# Reviewing a nanobody interface on a cyanobacterial rhodanese-like protein

The surface covered here is a mixed one. Helices supply acidic side chains, a methionine, an isoleucine and a tryptophan, while the loops between them add a leucine, a serine, a lysine and a histidine. The target is a rhodanese-like protein from a cyanobacterium, and the binder is a nanobody. Structures and outcomes alike are computed, the outcomes by comparing how a structure prediction model rates each interface; nothing is measured, and real binding remains unknown.

Target sequence: MNFNSINVQELAQILAEENQAIQLIDVREEMEAQIASIPQFKLLPLSKYEQWANKIKEEFNPELETIVICHHGIRSANMCQWLVAQGFKNVKNVVGGIDAYSIYVDNTINRY

Starting nanobody, the first baseline: EVQLVESGGGLVQAGGSLRLSCVASGITLDDSVMAWYRQPPGNERDWVATIFRGLTEYADSVKGRFTVSRDNAKNTLYLQMNSLEPEDTATYYCWDTDLLIWGQGTLVTVSS

A model of the two together, with the target as the first chain:
């Protein structure tokens, strides 16, 4: 396993830094994003995998830090493994996902 | 081992109906985001439908004709296809977003 994990407090610090070189990917579905979202993340729904997977290295730079989130951290962990297999060098999974972010960082984000 | 196995395909006349099944083994589909795709002969796989809990989404070309559902007791995802057209001819696949795996596919042929 060649990816790392961060908790939601670490994610909040990263988001506050507003570093444009850090790539932020949300692999949840559009229906989930309608309920709750973190605006800085770009949505790449896993159900729509065939629409974006072939172009992942055209849209994102494998040399840049990449942080992946989902609802609870499970889908995003598997996406992190896939990104490493695509040659991404610095990949991080958000433990507990947006649900944990809602609980511990920003309670204005709806839970579901 | 984890497997997704599609069934229920076959030859049907235009205007007819079929129900496809995707049976999972080695995982529980209960909370998975699952999708149906289809691959017309000589073409790329196209997204058809997504299901997450009670929420569903459909490609424009199948809205009103296709219904995705699941039976958690049978660990099975379904695709009910009504008002079938020759353009629906394809191999149909289920896709599990938790594990990033495909089934083997089931062929649907719609004759005019």
């Amino acid at each position: 396993m060649n990816f790392n994990s961060i908790n939601v407090q670490e994610l909040a610090q990263i988001l506050a830094e507003e570093n444009q070189a850090i790539q932020l990917i949300d692999v949840r579905e559009e229906m989930e994003a309608q309920i709750a979202s973190i605006p800085q993340f770009k949505l790449l729904p896993l159900s729509k995998y065939e629409q974006w997977a072939n172009k992942i290295k055209e849209e994102f730079n494998p040399e840049l830090e990449t942080i992946v989130i989902c609802h609870h951290g499970i889908r995003s962990a598997n996406m992190c493994q896939w990104l490493v297999a695509q040659g991404f060098k610095n990949v991080k999974n958000v433990v507990g996902g947006i649900d944990a972010y809602s609980i511990y960082v920003d309670n204005t984000i709806n839970r579901y | 081992e984890v497997q997704l196995v599609e069934s229920g395909g076959g030859l049907v006349q235009a205007g007819g109906s079929l129900r496809l099944s995707c049976v999972a083994s080695g995982i529980t589909l209960d909370d998975s985001v699952m999708a149906w795709y289809r691959q017309p002969p000589g073409n790329e796989r196209d997204w058809v439908a997504t299901i997450f809990r009670g929420l569903t989404e459909y490609a424009d070309s199948v809205k009103g004709r296709f219904t995705v559902s699941r039976d958690n007791a049978k660990n099975t995802l379904y695709l009910q296809m009504n008002s079938l057209e020759p353009e629906d001819t394809a191999t149909y696949y289920c896709w599990d977003t938790d594990l990033l795996i495909w089934g083997q596919g089931t062929l649907v042929t719609v004759s005019s």

Numbering simply counts along each chain. In the starting model, the binder's CDR3 lies over target Leu46, Ser47, Tyr49 and Asn78. Its CDR2 faces target Met31, Glu32, Lys48 and Tyr112, and CDR1 residue Val33 touches target Glu29. Each mutant is built on the current baseline, which changes only when a mutant is predicted to improve on it.

## 1. Val33Thr, Leu55Val and Thr56Ser

Judged against the baseline, the Val33Thr, Leu55Val, Thr56Ser variant's predicted hold on the target is much looser. Thr33 in CDR1 still touches target Glu29, and Val55 in CDR2 still meets target Met31. Only the slight contact between residue 56 and Met31 disappears. Val55 is shorter than leucine and may fill less space, but the contacts do not account for so large a drop.

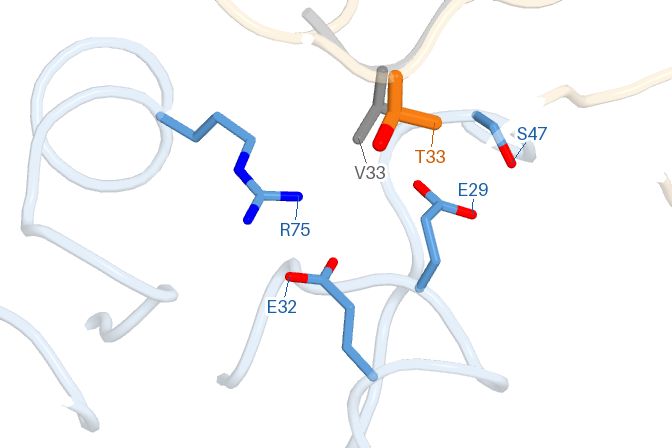
Val33Thr near target Glu29, Glu32, Ser47 and Arg75, with the old side chain gray, the new one orange and the target's residues blue. The close-ups each come from a single predicted structure, whose polar contacts are dashed; a bond that most other predictions lack is treated as absent in the text.

## 2. Phe52Gly, Leu55Pro and Asp98Tyr

The Phe52Gly, Leu55Pro, Asp98Tyr mutant is predicted to bind the target far less avidly than the baseline. In the baseline, Phe52 covers target Glu32 and Tyr112, Leu55 covers Met31, and Asp98 in CDR3 hydrogen-bonds through its backbone to Asn78. The mutant has no dependable modelled placement, so its new contacts cannot be read. Glycine has no side chain to replace the phenylalanine ring, a likely part of the loss, though the three replacements cannot be separated.

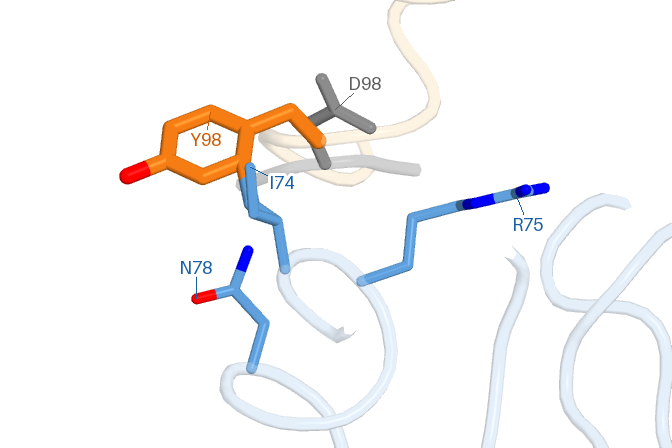
Asp98Tyr near target Ile74, Arg75 and Asn78.

## 3. Trp95Phe

The Trp95Phe variant shows much poorer predicted binding. In the baseline, CDR3 residue Trp95 hydrogen-bonds to the backbone of target Leu46 and rests against Ser47 and Tyr49. Phe95 keeps only faint contact with Leu46 and Ser47. Phenylalanine is smaller and its side chain cannot hydrogen-bond, which probably explains much of the loss. A new salt bridge between binder Asp98 and target Arg75 does not make up for it.

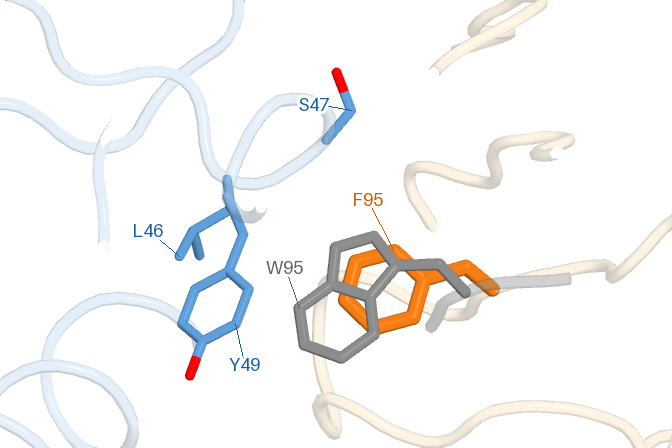
Trp95Phe near target Leu46, Ser47 and Tyr49.

## 4. Thr50Leu, Arg53Gln and Leu100Gln

Judged against the baseline, the Thr50Leu, Arg53Gln, Leu100Gln variant's predicted hold is much looser. Thr50 had hydrogen-bonded to target Ser47, Arg53 had grazed His71 and Tyr112, and Leu100 had covered Leu46 and Asn78. The model no longer settles on a reliable arrangement. Leucine cannot replace threonine's side-chain hydrogen bond, and glutamine puts a polar group where a greasy one sat; either may contribute.

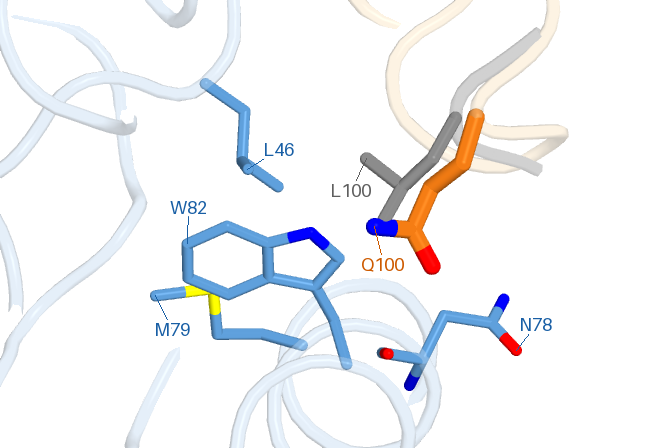
Leu100Gln, laid onto the earlier design's pose, near target Leu46, Asn78, Met79 and Trp82.

## 5. Thr50Arg, Phe52Tyr and Leu100Phe

The Thr50Arg, Phe52Tyr, Leu100Phe mutant is expected to bind the target far less avidly than the baseline. Its binding position is too uncertain to show what the new side chains touch. Residue 50 sits in CDR2 against target Met31 and Ser47, and arginine is far bulkier than threonine as well as charged, so crowding there is a plausible cause. The trial cannot say how Tyr52 or Phe100 would fare alone.

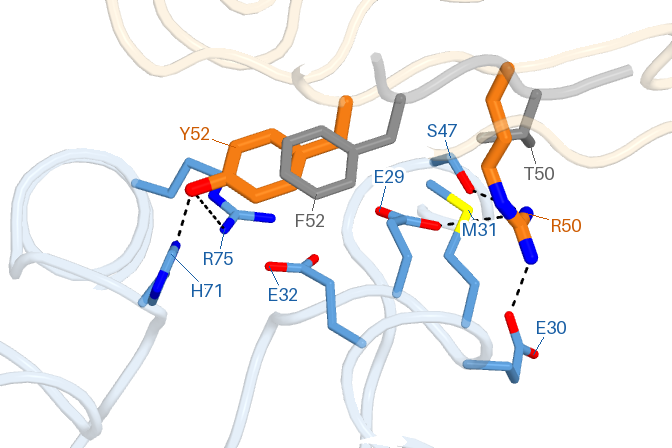
Thr50Arg and Phe52Tyr near target Glu29, Glu30, Met31, Glu32, Ser47, His71 and Arg75.

## 6. Thr50Asn

The Thr50Asn variant shows much poorer predicted binding, and here a single replacement is responsible. Thr50 touches target Met31 and Ser47 and hydrogen-bonds to Ser47; with Asn50, the predicted complex loses its definition. Asparagine is also polar, so polarity alone does not seem to satisfy this spot. Threonine's methyl group, which asparagine lacks, may matter beside Met31.

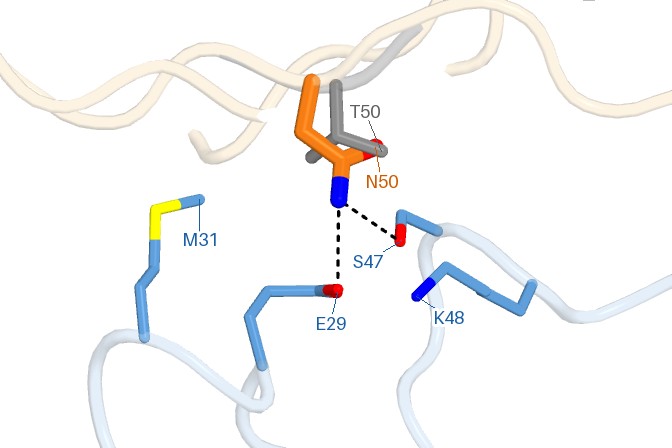
Thr50Asn near target Glu29, Met31, Ser47 and Lys48.

## 7. Thr97Ala

Judged against the baseline, the Thr97Ala variant's predicted hold is neither firmer nor looser, so the baseline stays. Ala97 in CDR3 still lies against target Leu46 and Ser47, as Thr97 did. Elsewhere, contacts shift both ways: binder Arg45 gains Glu50 and Asp98 gains Arg75, while Phe52 loses Tyr112 and Leu100 loses Leu46. The threonine hydroxyl appears dispensable.

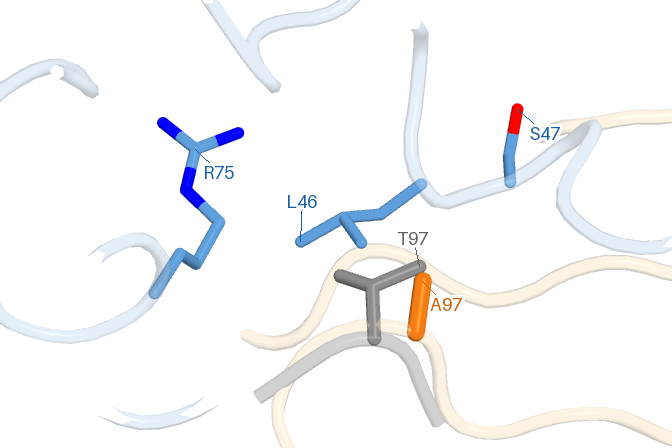
Thr97Ala near target Leu46, Ser47 and Arg75.

## 8. Val33Ile, Leu55Phe and Thr56Gln

The Val33Ile, Leu55Phe, Thr56Gln mutant is predicted to bind the target far less avidly than the baseline. Ile33 still meets target Glu29 and Phe55 still meets Met31, while Gln56 makes no lasting contact. All three side chains are larger than those they replace, so crowding is possible, but the listed contacts do not reveal the cause.

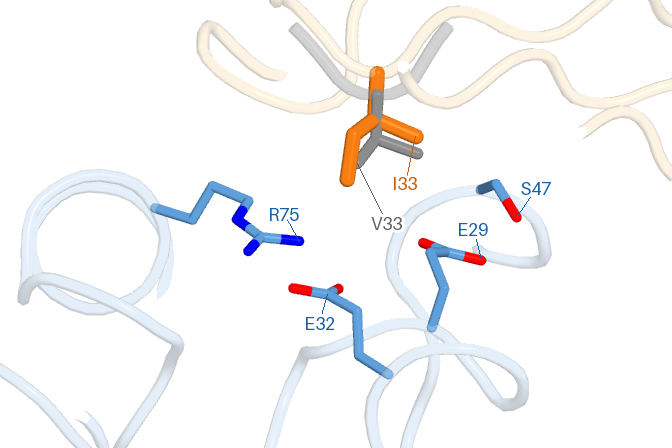
Val33Ile near target Glu29, Glu32, Ser47 and Arg75.

## 9. Phe52Tyr

The Phe52Tyr variant shows much poorer predicted binding. Phe52 in CDR2 lies on target Glu32 and Tyr112. Tyr52 keeps Glu32, exchanges Tyr112 for Arg75 and gains a hydrogen bond to His71. Meanwhile, binder Leu100 loses target Leu46. The added hydroxyl may draw the ring away from its earlier partners, but the contacts only partly explain a drop this large. An extra hydrogen bond is no guarantee of a better interface.

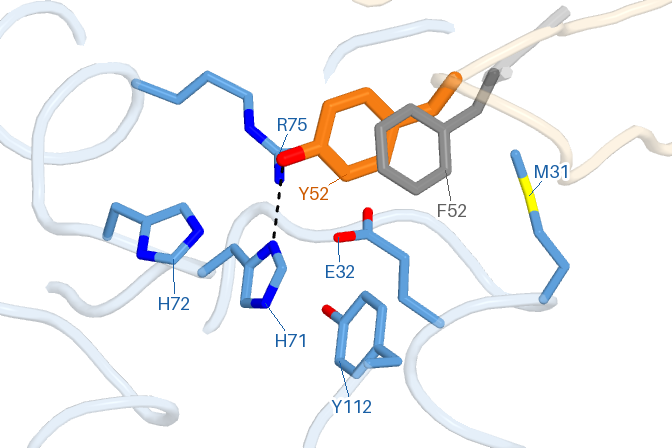
Phe52Tyr near target Met31, Glu32, His71, His72, Arg75 and Tyr112.

## 10. Thr50Glu, Leu55Phe and Thr56Ile

Judged against the baseline, the Thr50Glu, Leu55Phe, Thr56Ile variant's predicted hold is much looser. The model gives no trustworthy position for it, so only the former contacts are known: Thr50 with target Met31 and Ser47, Leu55 with Met31, and Thr56 faintly with Met31. Glu50 brings negative charge towards a surface that already holds target Glu29 and Glu30, so repulsion is a reasonable suspicion.

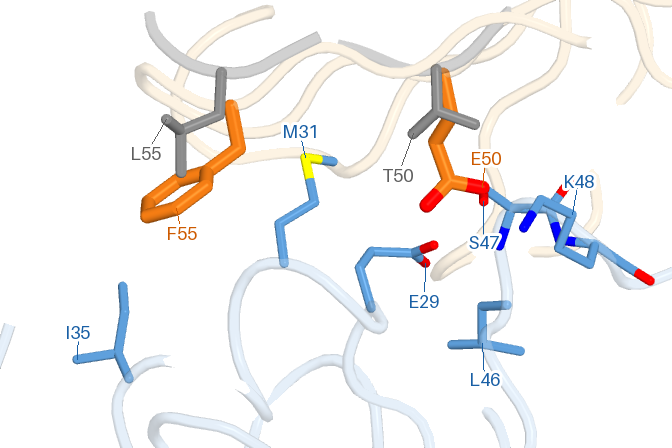
Thr50Glu and Leu55Phe, laid onto the earlier design's pose, near target Glu29, Met31, Ile35, Leu46, Ser47 and Lys48.

## 11. Phe52Tyr, Leu55Tyr and Glu57His

The Phe52Tyr, Leu55Tyr, Glu57His mutant is expected to bind the target far less avidly than the baseline. In the baseline, CDR2 residue Glu57 forms a salt bridge with target Lys48, although it also sits near the like-charged Glu30. Histidine cannot supply the negative charge that pairs with Lys48, which may hurt. Phe52Tyr is already costly alone, and the mutant's docking is too vague to divide the blame.

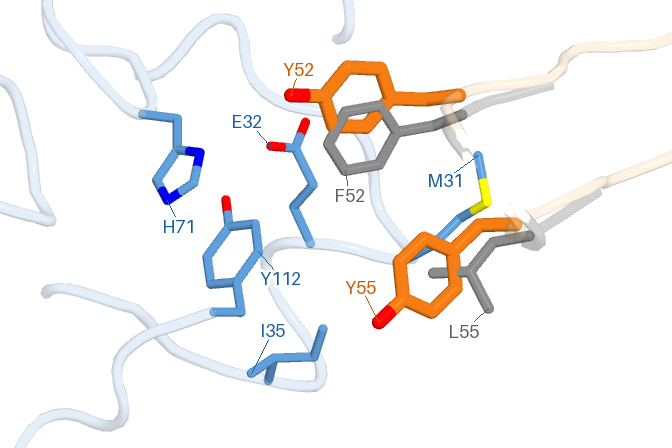
Phe52Tyr and Leu55Tyr, laid onto the earlier design's pose, near target Met31, Glu32, Ile35, His71 and Tyr112.

## 12. Phe52Val, Thr56Val and Thr97Glu

The Phe52Val, Thr56Val, Thr97Glu variant shows much poorer predicted binding. Val52 touches target Met31, Glu32 and Tyr112, and Val56 still only grazes Met31. Glu97 forms a salt bridge with Arg75 but comes close to the like-charged Glu29. The whole binder shifts, and Val33 loses Glu29, Ala35 loses Ser47, and Tyr37 loses its hydrogen bond to the Ser47 backbone. The new charge at 97 may drive the shift, though the replacements arrive together.

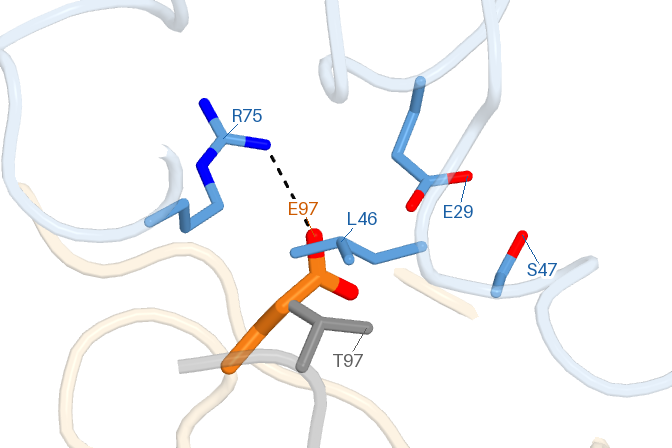
Thr97Glu near target Glu29, Leu46, Ser47 and Arg75.

## 13. Leu55Ile, Thr97Val and Leu99Ile

Judged against the baseline, the Leu55Ile, Thr97Val, Leu99Ile variant's predicted hold is looser. The replaced residues keep their partners: Ile55 on target Met31, Val97 on Leu46 and Ser47, and Ile99 lightly on Asn78. The losses lie elsewhere, as Trp95 gives up its hydrogen bond to the Leu46 backbone and Tyr37 its bond to the Tyr49 backbone. Those losses probably matter, but which replacement causes them is unclear.

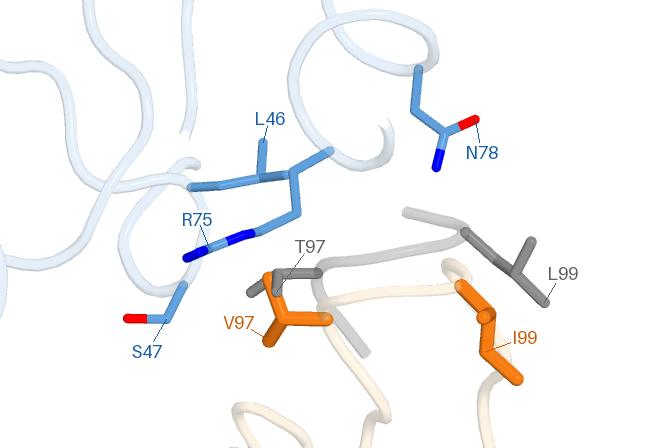
Thr97Val and Leu99Ile near target Leu46, Ser47, Arg75 and Asn78.

## 14. Thr50Asn, Phe52Ile and Arg53Asp

The Thr50Asn, Phe52Ile, Arg53Asp mutant is predicted to bind the target far less avidly than the baseline. Asn50 hydrogen-bonds to target Glu29 and Ser47 but no longer covers Met31. Ile52 touches Glu29 and Glu32 without reaching Tyr112, and Asp53 loses its predecessor's light contacts with His71 and Tyr112. Asp53 also adds negative charge opposite an acidic surface, a possible penalty. Keeping the bond to Ser47 is evidently not enough.

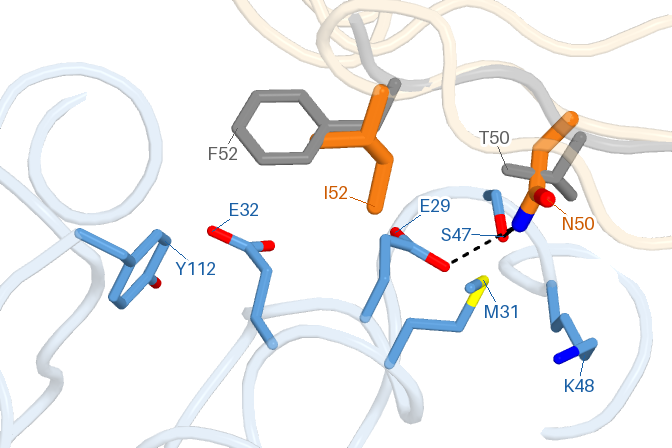
Thr50Asn and Phe52Ile near target Glu29, Met31, Glu32, Ser47, Lys48 and Tyr112.

## 15. Ala35Leu, Arg53Tyr and Leu55Val

The Ala35Leu, Arg53Tyr, Leu55Val variant shows much poorer predicted binding. Ala35, in CDR1, sits against target Ser47 in the baseline. Leucine is considerably larger and may not fit there, but the mutant's placement is too unsure to confirm this or to isolate any one replacement.

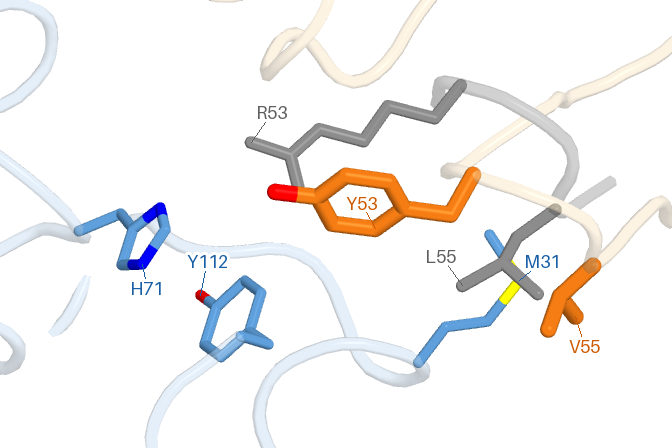
Arg53Tyr and Leu55Val near target Met31, His71 and Tyr112.

## 16. Phe52Trp, Arg53Pro and Glu57Leu

Judged against the baseline, the Phe52Trp, Arg53Pro, Glu57Leu variant's predicted hold is much looser. No convincing complex emerges from the model. Leu57 cannot form the salt bridge that Glu57 makes with target Lys48, a probable contributor. Trp52 is bulkier than phenylalanine and Pro53 is more rigid than arginine, so neither can be ruled out.

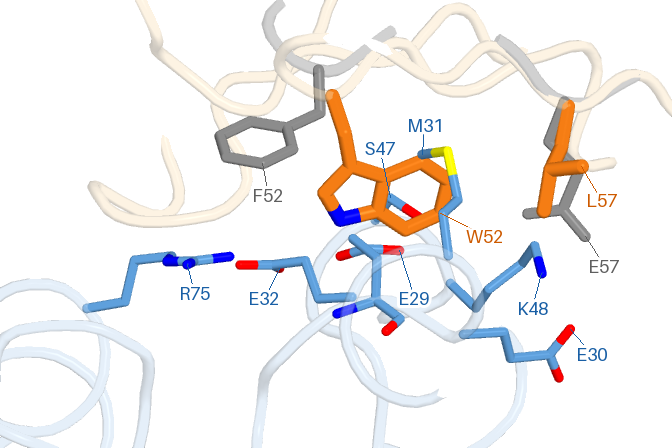
Phe52Trp and Glu57Leu, laid onto the earlier design's pose, near target Glu29, Glu30, Met31, Glu32, Ser47, Lys48 and Arg75.

## 17. Leu100Phe

The Leu100Phe mutant is predicted to bind the target more avidly than the baseline, and it becomes the new baseline. Leu100 in CDR3 covers target Leu46 and Asn78; Phe100 keeps both and adds Tyr49 and Trp82. The larger aromatic side chain likely gains by covering more of this largely hydrophobic patch. Nearby, binder Thr97 now touches Arg75 and Asp98 touches Ile74.

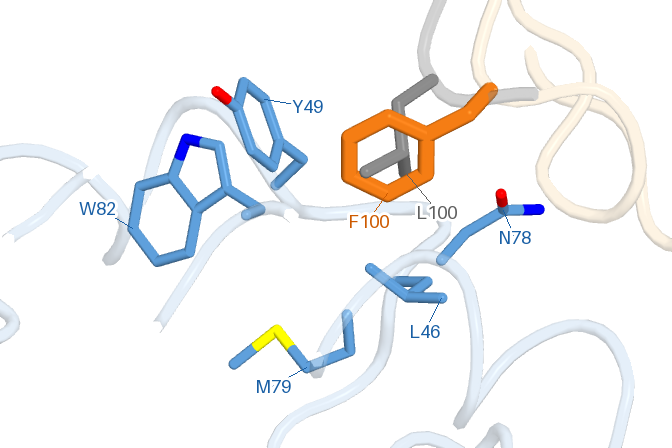
Leu100Phe near target Leu46, Tyr49, Asn78, Met79 and Trp82.

## 18. Phe52Val, Leu55Met and Thr97Ala

The Phe52Val, Leu55Met, Thr97Ala variant, built on the Phe100 baseline, shows better predicted binding and replaces that baseline. Met55 keeps target Met31 and adds Ile35, perhaps because its side chain is longer and flexible. Val52 touches Glu29 and Glu32, giving up Met31 and Tyr112, while Ala97 keeps only Leu46. Binder Val33 and Asp98 both gain Arg75, and Glu57 gains Met31. The gain belongs to the group, as no mutant separates its members.

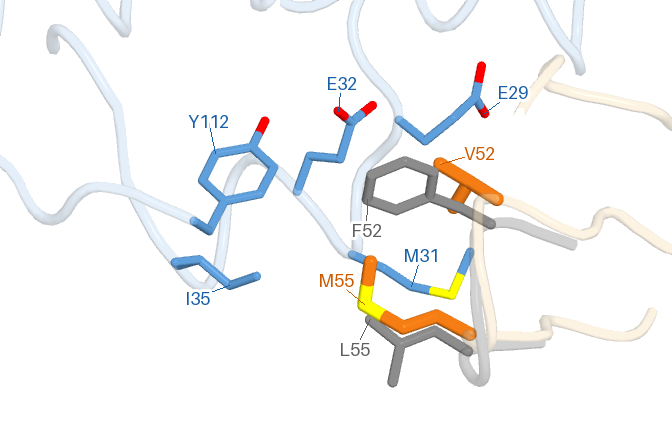
Phe52Val and Leu55Met near target Glu29, Met31, Glu32, Ile35 and Tyr112.

## The best design

The last mutant is the best predicted overall. It carries Phe52Val, Leu55Met, Thr97Ala and Leu100Phe relative to the start.

Final nanobody: EVQLVESGGGLVQAGGSLRLSCVASGITLDDSVMAWYRQPPGNERDWVATIVRGMTEYADSVKGRFTVSRDNAKNTLYLQMNSLEPEDTATYYCWDADLFIWGQGTLVTVSS

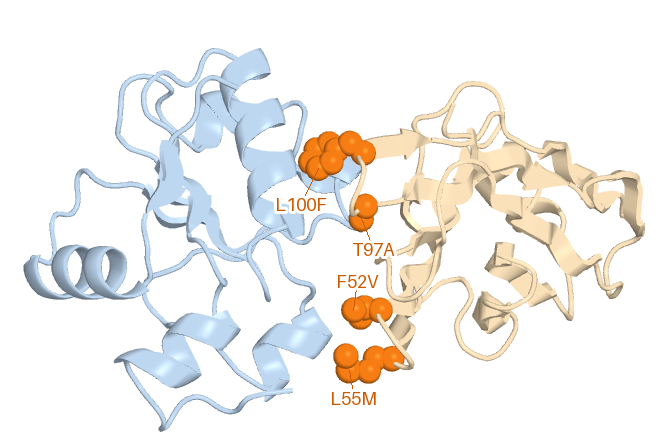
The whole final complex, with the target pale blue, the binder pale orange and the side chains that differ from the start shown as orange spheres.

## What this target wants from a binder

The predictions favor a broad aromatic side chain at binder position 100, over target Leu46, Tyr49, Asn78 and Trp82. Phenylalanine helps there alone, though it does not rescue the group containing Thr50Arg and Phe52Tyr. Tryptophan should stay at 95, where it combines bulk with a hydrogen bond to the Leu46 backbone.

Threonine is the safest choice at 50. Asparagine fails alone in the predictions, and groups carrying leucine, arginine or glutamate there also fall. Glutamate at 57 suits target Lys48; both groups that remove its charge do poorly, though each also changes position 52.

Position 55 faces target Met31 and Ile35 and seems to want a flexible hydrophobic side chain. Methionine appears in the best design, while valine, isoleucine, phenylalanine, tyrosine and proline appear only in weaker groups; none is tested alone. At 52, tyrosine is best avoided. Valine works beside Met55 and Ala97 on the Phe100 baseline, but not in the earlier group with Glu97. At 97, small and uncharged is enough: alanine alone changes little.

Above all, the predictions advise against judging a replacement by its own contacts. Several mutants keep their local partners, or even gain a hydrogen bond or salt bridge, yet are still expected to bind less well.